Client: The target is a bacterial MoaD/ThiS family protein, with this sequence: MQVLVHIPGSLRQYCGGARLVHVECDDASTLACVFERLHADHPGVVERALDEQGKIRQHVNVFVDGESIRAGPKRGLETPLGAGAEVWILPAVSGGCR

The starting design is a 90-residue minibinder: SLNNLSPDQKAILYSIEHLIDSLKDGDVKMMQYGAIALSFAVQEMIEKGPKKKVFEEAAKKIEDLKKAIEKKDAKEIQKILDELYALVSQ

This is the structural model for those sequences.
């Protein structure tokens, strides 16, 4: 199934300037598959969204079909996806100085 | 300088910077979701208690921000984001 991933402006340099990345997942999938596929093609995006343990970084926000994964059941990367799902990554903390 | 900001306060400031970047791109949906994410973070600060009144004021400004994003009023969006940044940086 095809999943559409919306990339925030601050991360677009890590995926060739793209605002939207298409990800193909092999079966009925979770958010974990999306990040696995993104990591294969665009590791810079994933390194800024997931920590070294593969968990979504504190204060990074992910929306699936307009709903924050933090607002519903706390499934994190095990959040299930339907066909035609849209995923939005919003960075919060990068360690940069202002 | 307010170098003693907590990690949670710094995350809120970064979320405001993300919204400023989204405004520069003209990315309305990214701004809408960014405002929702910022609202969640501010509500969490209200519940924790430190500087509760500051974050209650921030929450009111975020509601105005959402309305400005709906109107696509770039000048008002920028003004509110600057006010939020200053408020949270105190």
């Amino acid at each position: 199934m095809q999943v559409l991933v919306h990339i925030p402006g601050s991360l677009r340099q890590y995926c060739g300037g793209a605002r939207l990345v298409h990800v193909e997942c092999d079966d009925a999938s979770t958010l974990a598959c999306v990040f696995e596929r993104l990591h294969a093609d665009h590791p810079g995006v994933v390194e800024r969204a997931l920590d070294e343990q593969g968990k979504i970084r504190q204060h990074v926000n992910v929306f699936v079909d307009g709903e924050s994964i933090r607002a519903g059941p706390k499934r994190g990367l095990e959040t299930p996806l339907g066909a035609g799902a849209e995923v939005w990554i919003l960075p919060a903390v990068s360690g940069g100085c202002r | 300088s307010l170098n003693n900001l907590s990690p949670d306060q710094k995350a809120i400031l970064y979320s405001i910077e993300h919204l400023i970047d989204s405004l520069k791109d003209g990315d309305v949906k990214m701004m809408q979701y960014g405002a929702i994410a910022l609202s969640f973070a501010v509500q969490e600060m209200i519940e924790k208690g430190p500087k509760k009144k500051v974050f209650e004021e921030a929450a009111k400004k975020i509601e105005d921000l959402k309305k400005a994003i709906e109107k696509k009023d770039a000048k008002e969006i920028q003004k509110i984001l600057d006010e939020l940044y200053a408020l949270v940086s105190q």

Consultant: Everything said here about structures and binding comes from computational prediction, not measurement.

Client: How does the binder fare with D27→S, Y33→H and Y85→F together?

Consultant: The binder's loop residue D27 forms a salt bridge with target R19, and Y33 on helix 2 lies against target F63, G66, W88 and L90. Y85 on helix 4 has no stable target contact. The variant ranks worse, so the starting design remains the baseline. No reliable bound arrangement emerges. Losing a charge pair and putting a more polar ring on a hydrophobic patch could both hurt, but their effects cannot be separated.

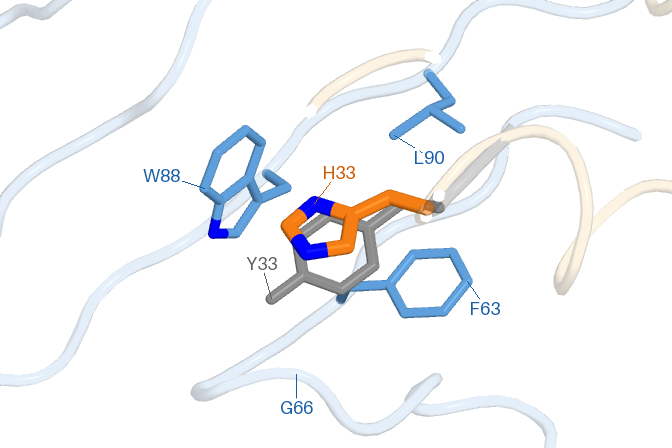
Y33→H is overlaid on the earlier pose beside target F63, G66, W88 and L90, with the old side chain gray, the new one orange and target residues blue. Here and below, any dashes link polar atoms that lie close in one sampled model; some don't hold up in repeat predictions, and the text doesn't count them.

Client: What about A11→I, Y33→I and I36→V?

Consultant: A11 on binder helix 1 touches target H59. On helix 2, Y33 covers the hydrophobic patch and I36 meets target F63. This combination underperforms in silico and is dropped. Positions 33 and 36 keep their partners and I11 adds target A92, while contacts shift elsewhere, with binder M30 losing target L90. The new shapes may alter how the helices sit, though no single change can be blamed.

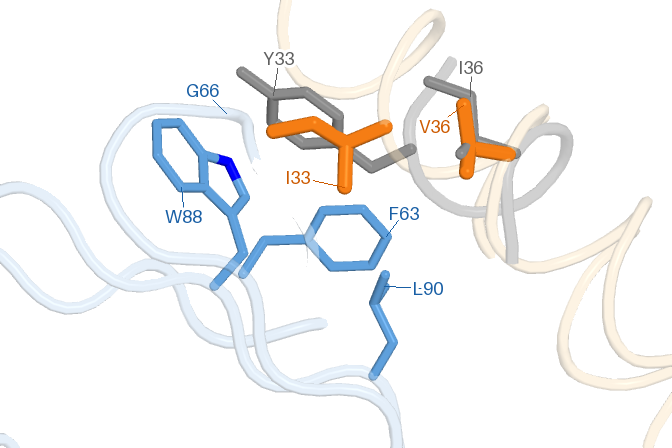
Y33→I and I36→V appear with target F63, G66, W88 and L90.

Client: What does F40→W do?

Consultant: F40, on binder helix 2, rests against target S68. Tryptophan is predicted to be tolerated, ranking about the same, so F40 stays. The larger ring also reaches target F63, R70 and A71, which shows that touching more of the target need not improve a design.

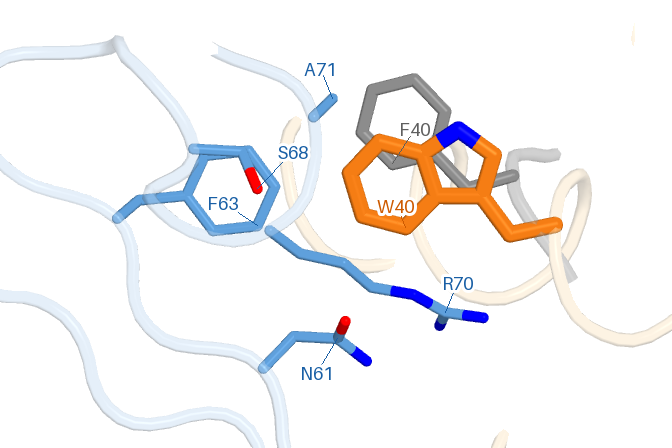
F40→W is shown among target N61, F63, S68, R70 and A71.

Client: And Y33→L on its own?

Consultant: This replaces the binder tyrosine lying across target F63, G66, W88 and L90. The variant ranks better and becomes the baseline. Leucine keeps target F63, G66 and W88 while giving up L90. A compact, wholly nonpolar side chain probably fits this patch more comfortably than a long ring bearing a hydroxyl.

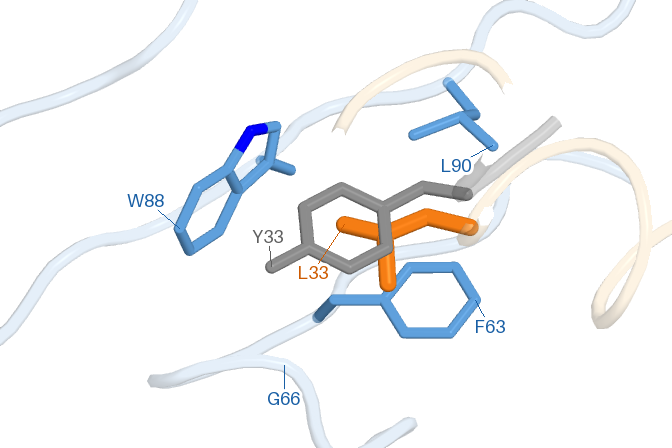
Y33→L faces target F63, G66, W88 and L90.

Client: How do H18→F, I20→F and D21→K compare with that baseline?

Consultant: All sit on binder helix 1, where H18 now touches target P91 and the other two make no lasting target contact. The result is a large predicted loss, and none is kept. F18 meets target L90, but binder D25 loses its salt bridge to target R12, and binder Y14 and M30 lose target V93 and H6 respectively. Added bulk or the charge reversal may displace the helix.

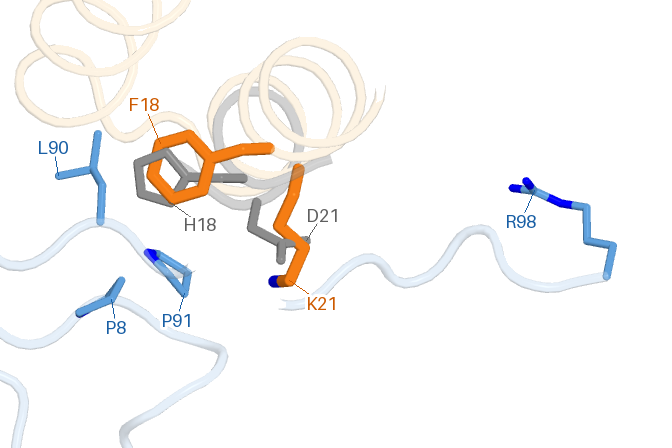
H18→F and D21→K are drawn with target P8, L90, P91 and R98.

Client: What happens with E70→K?

Consultant: E70, on binder helix 3, has no regular partner on the target. The ranking is essentially unchanged, and the baseline stands. Lysine finds no partner either, presumably leaving the reversed charge too remote to matter.

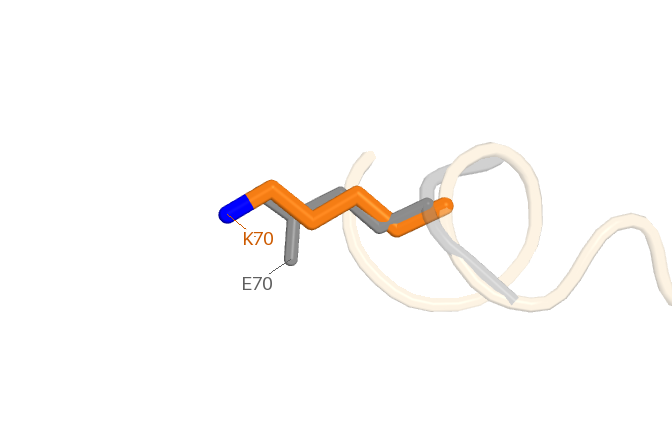
E70→K is shown with no target residue near enough to draw.

Client: And H18→W alone?

Consultant: Binder H18 lies against target P91. Tryptophan ranks worse there and is set aside. It contacts target P8 and L90 instead, and binder D25 gains a contact with target R19. Those contacts do not explain the loss, though a large aromatic ring may simply suit this spot poorly.

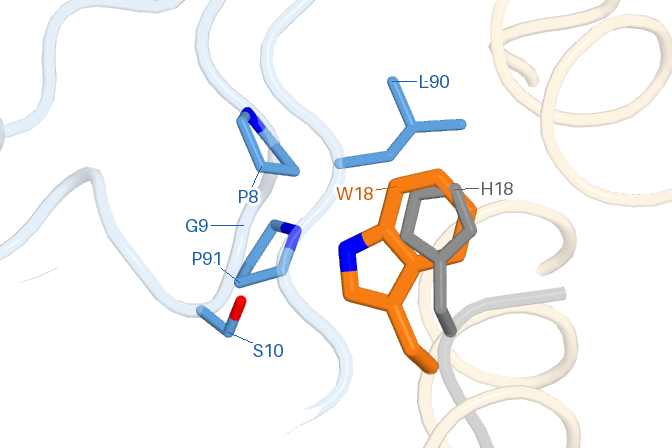
H18→W sits beside target P8, G9, S10, L90 and P91.

Client: What comes of Q32→E?

Consultant: Q32 adjoins L33 on binder helix 2 but does not consistently reach the target. The change is neutral in silico and is not adopted. Glutamate also stays out of contact, probably because consecutive residues in a helix point in different directions.

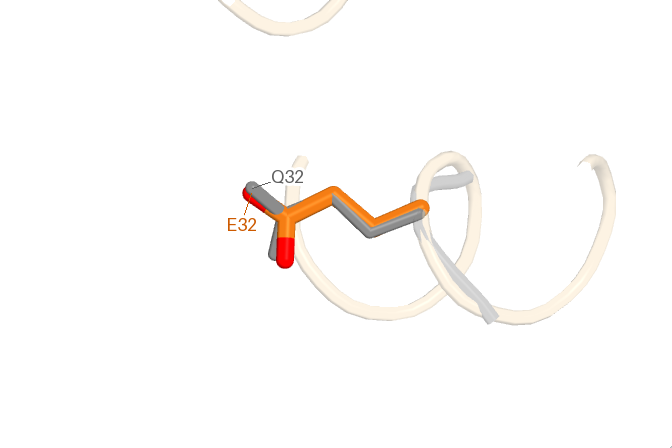
Q32→E appears without target residues, as none is close enough.

Client: How does Y14→K fare?

Consultant: Y14, on binder helix 1, lies along the target loop at A92, V93 and S94. Lysine is predicted to be damaging, so tyrosine stays. Only the contact with target V93 survives. A flexible, charged chain is likely a poor substitute for a broad ring against this loop.

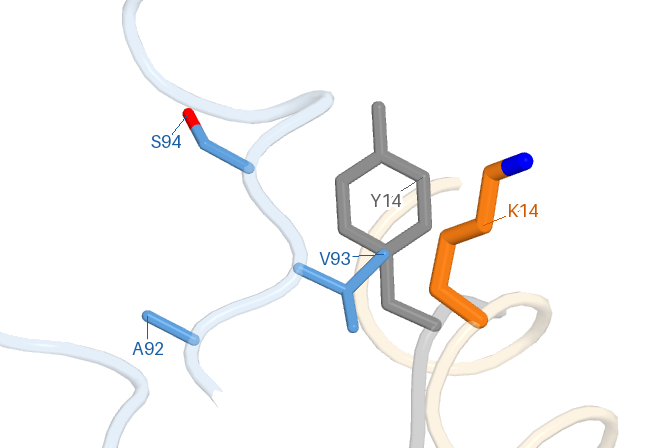
Y14→K is shown against target A92, V93 and S94.

Client: What about A11→L?

Consultant: The small A11 on binder helix 1 touches target H59. Leucine underperforms in silico and is not retained. It keeps that contact and adds target A92, while binder L33 picks up target L90. The contacts give no clear cause, but the earlier variant containing isoleucine here also ranks worse, suggesting that room is limited.

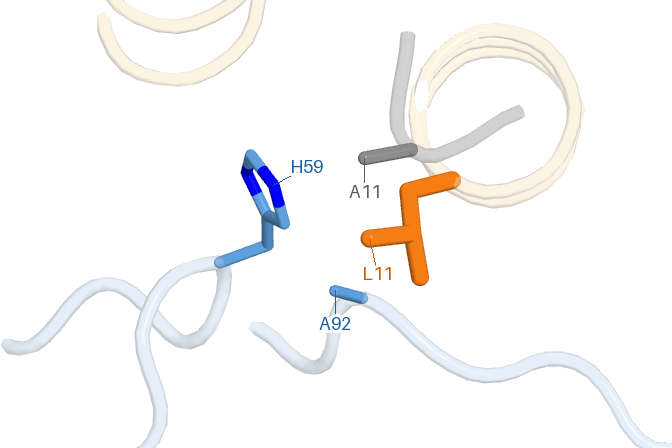
A11→L lies next to target H59 and A92.

Client: And L33→K?

Consultant: Binder L33 sits against target F63, G66 and W88. With lysine the design ranks far worse, so leucine remains. The predictions no longer settle on a trustworthy complex. The likely cause is the cost of stripping water from a charged group to place it on a nonpolar surface.

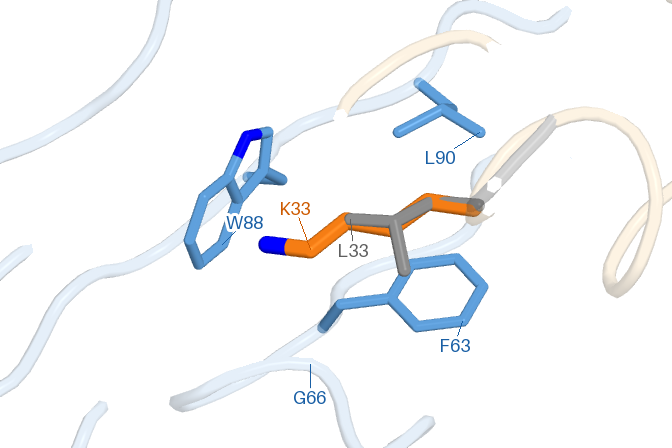
L33→K is overlaid on the earlier pose with target F63, G66, W88 and L90.

Client: What does Y14→W give?

Consultant: The binder's tyrosine spans target A92, V93 and S94. This variant ranks about level with the baseline, which keeps Y14. Tryptophan contacts only target V93, just as lysine does, yet avoids the predicted loss. Aromatic character may therefore matter more here than reaching the whole loop.

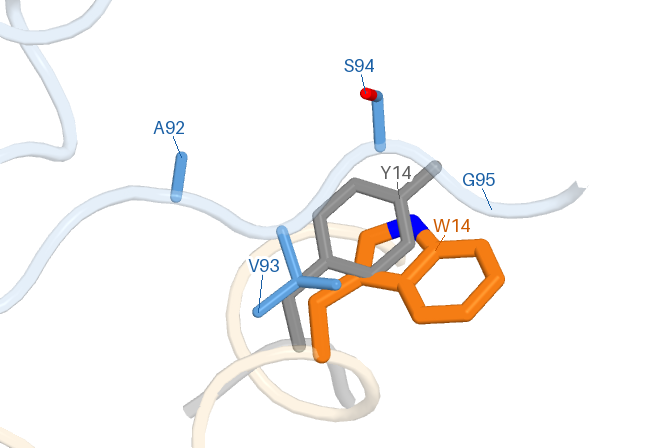
Y14→W is drawn beside target A92, V93, S94 and G95.

Client: How about H18→E, F55→Y and K72→G together?

Consultant: Binder H18 touches target P91, while F55 on helix 3 and K72 in a binder loop have no persistent target contacts. The variant outperforms the baseline in silico, and all three changes carry forward. E18 rests against target P8 and hydrogen-bonds to the backbone of G9 and S10, as well as the S10 side chain. Binder Y55 and G72 remain out of contact.

A carboxylate suits the exposed backbone NH groups where a target helix begins, offering acceptors that phenylalanine and tryptophan lack. That is a plausible explanation, but no variant isolates the glutamate, so the gain belongs to the set.

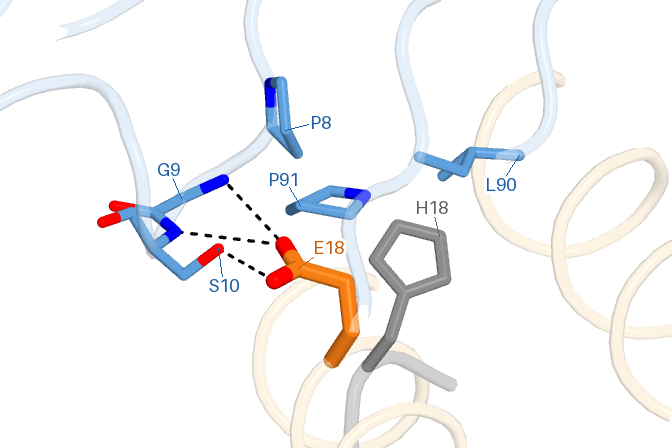
H18→E appears with target P8, G9, S10, L90 and P91.

Client: What is the effect of L19→I?

Consultant: L19, on binder helix 1, makes no sustained contact with the target. The swap is predicted to be tolerated without benefit, so leucine stays. Isoleucine is likewise off the interface and probably fills a similar hydrophobic role within the binder.

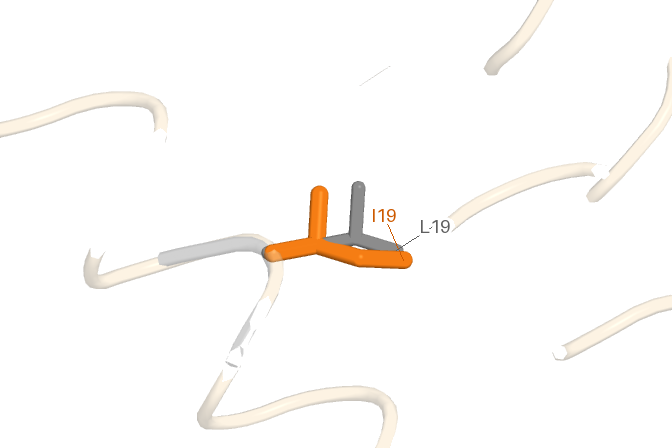
L19→I is pictured with no target residue within drawing range.

Client: And L33→E, F40→Y and E44→A?

Consultant: Along binder helix 2, L33 meets target F63, G66 and W88, F40 touches target S68, and E44 forms a salt bridge with target R70. The predicted loss is large, and the baseline holds. No dependable binding mode is found. A charge at position 33 is a likely contributor, given the lysine result, but the removed salt bridge and the added hydroxyl may also count.

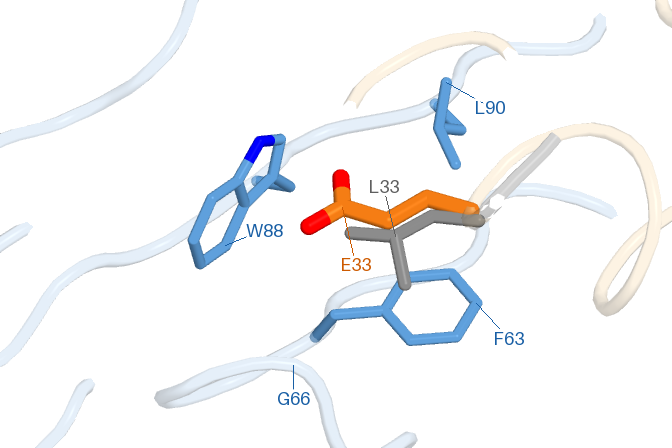
L33→E is superimposed on the earlier pose near target F63, G66, W88 and L90.

Client: What happens with D27→Y?

Consultant: D27, in the binder loop between helices 1 and 2, pairs with target R19. Tyrosine is predicted to be severely damaging and is discarded. It hydrogen-bonds to target H6 and leans on W88, but the salt bridge is gone. The new contacts apparently cannot replace that pairing, or the loop may need a small residue to hold its shape.

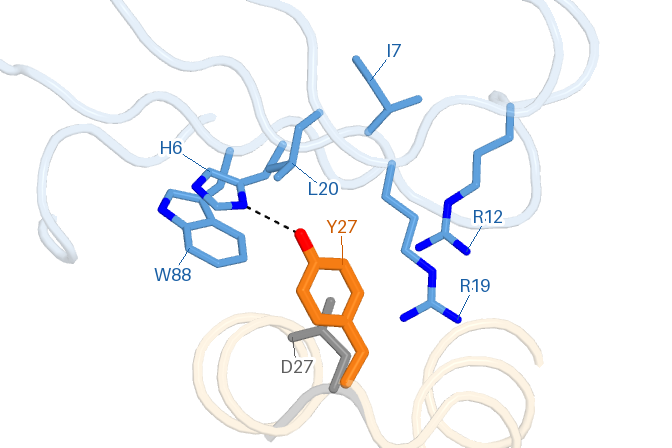
D27→Y is shown with target H6, R12, R19 and W88 among the surrounding residues.

Client: How does S15→H fare?

Consultant: S15, on binder helix 1, only grazes target A92. Histidine brings a predicted gain and joins the baseline. It hydrogen-bonds to the backbone of target H59, although binder A37 loses contact with target F63. The longer side chain probably bridges a gap that serine cannot.

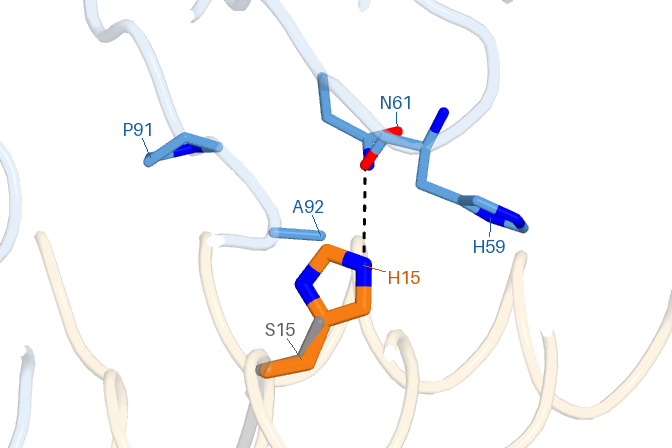
S15→H sits near target H59, N61, P91 and A92.

Client: Which design is best overall?

Consultant: The one carrying S15→H, H18→E, Y33→L, F55→Y and K72→G. It ranks far better than the start, and its interface is predicted with confidence. Its sequence is: SLNNLSPDQKAILYHIEELIDSLKDGDVKMMQLGAIALSFAVQEMIEKGPKKKVYEEAAKKIEDLKKAIEKGDAKEIQKILDELYALVSQ

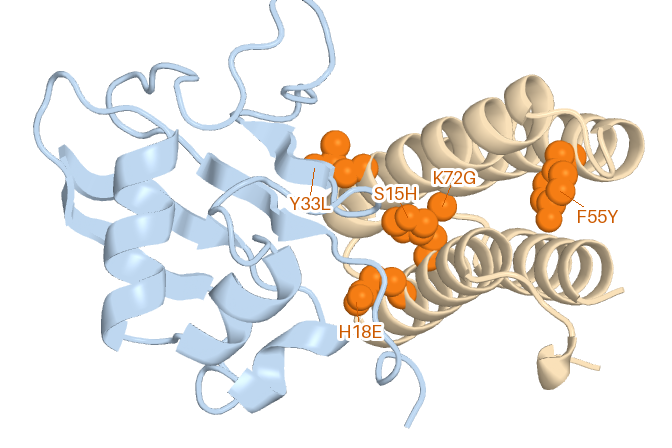
The final complex shows the target in pale blue and the binder in pale orange, with side chains that differ from the start as orange spheres.

Client: So what does this target want from a binder?

Consultant: The predictions favor a nonpolar center on binder helix 2. Leucine at 33, supported by M30, I36 and K29, covers the target surface around F63, W88 and L90. Further along, position 40 accepts phenylalanine or tryptophan.

On helix 1, they favor a small alanine at 11, an aromatic ring at 14, and polar groups that reach the target backbone: histidine at 15 for target H59 and probably glutamate at 18 for target G9 and S10.

Acidic residues line the edges. In the final model, binder D8 hydrogen-bonds to target H59, D25 pairs with target R12 and R19, and E44 pairs with target R70. Binder D27 also looks worth keeping, although its salt bridge is absent from that model.

The predictions argue against charge at binder position 33, lysine at 14, extra bulk at 11, and large aromatics at 18 or 27, even where a bigger side chain touches more of the target.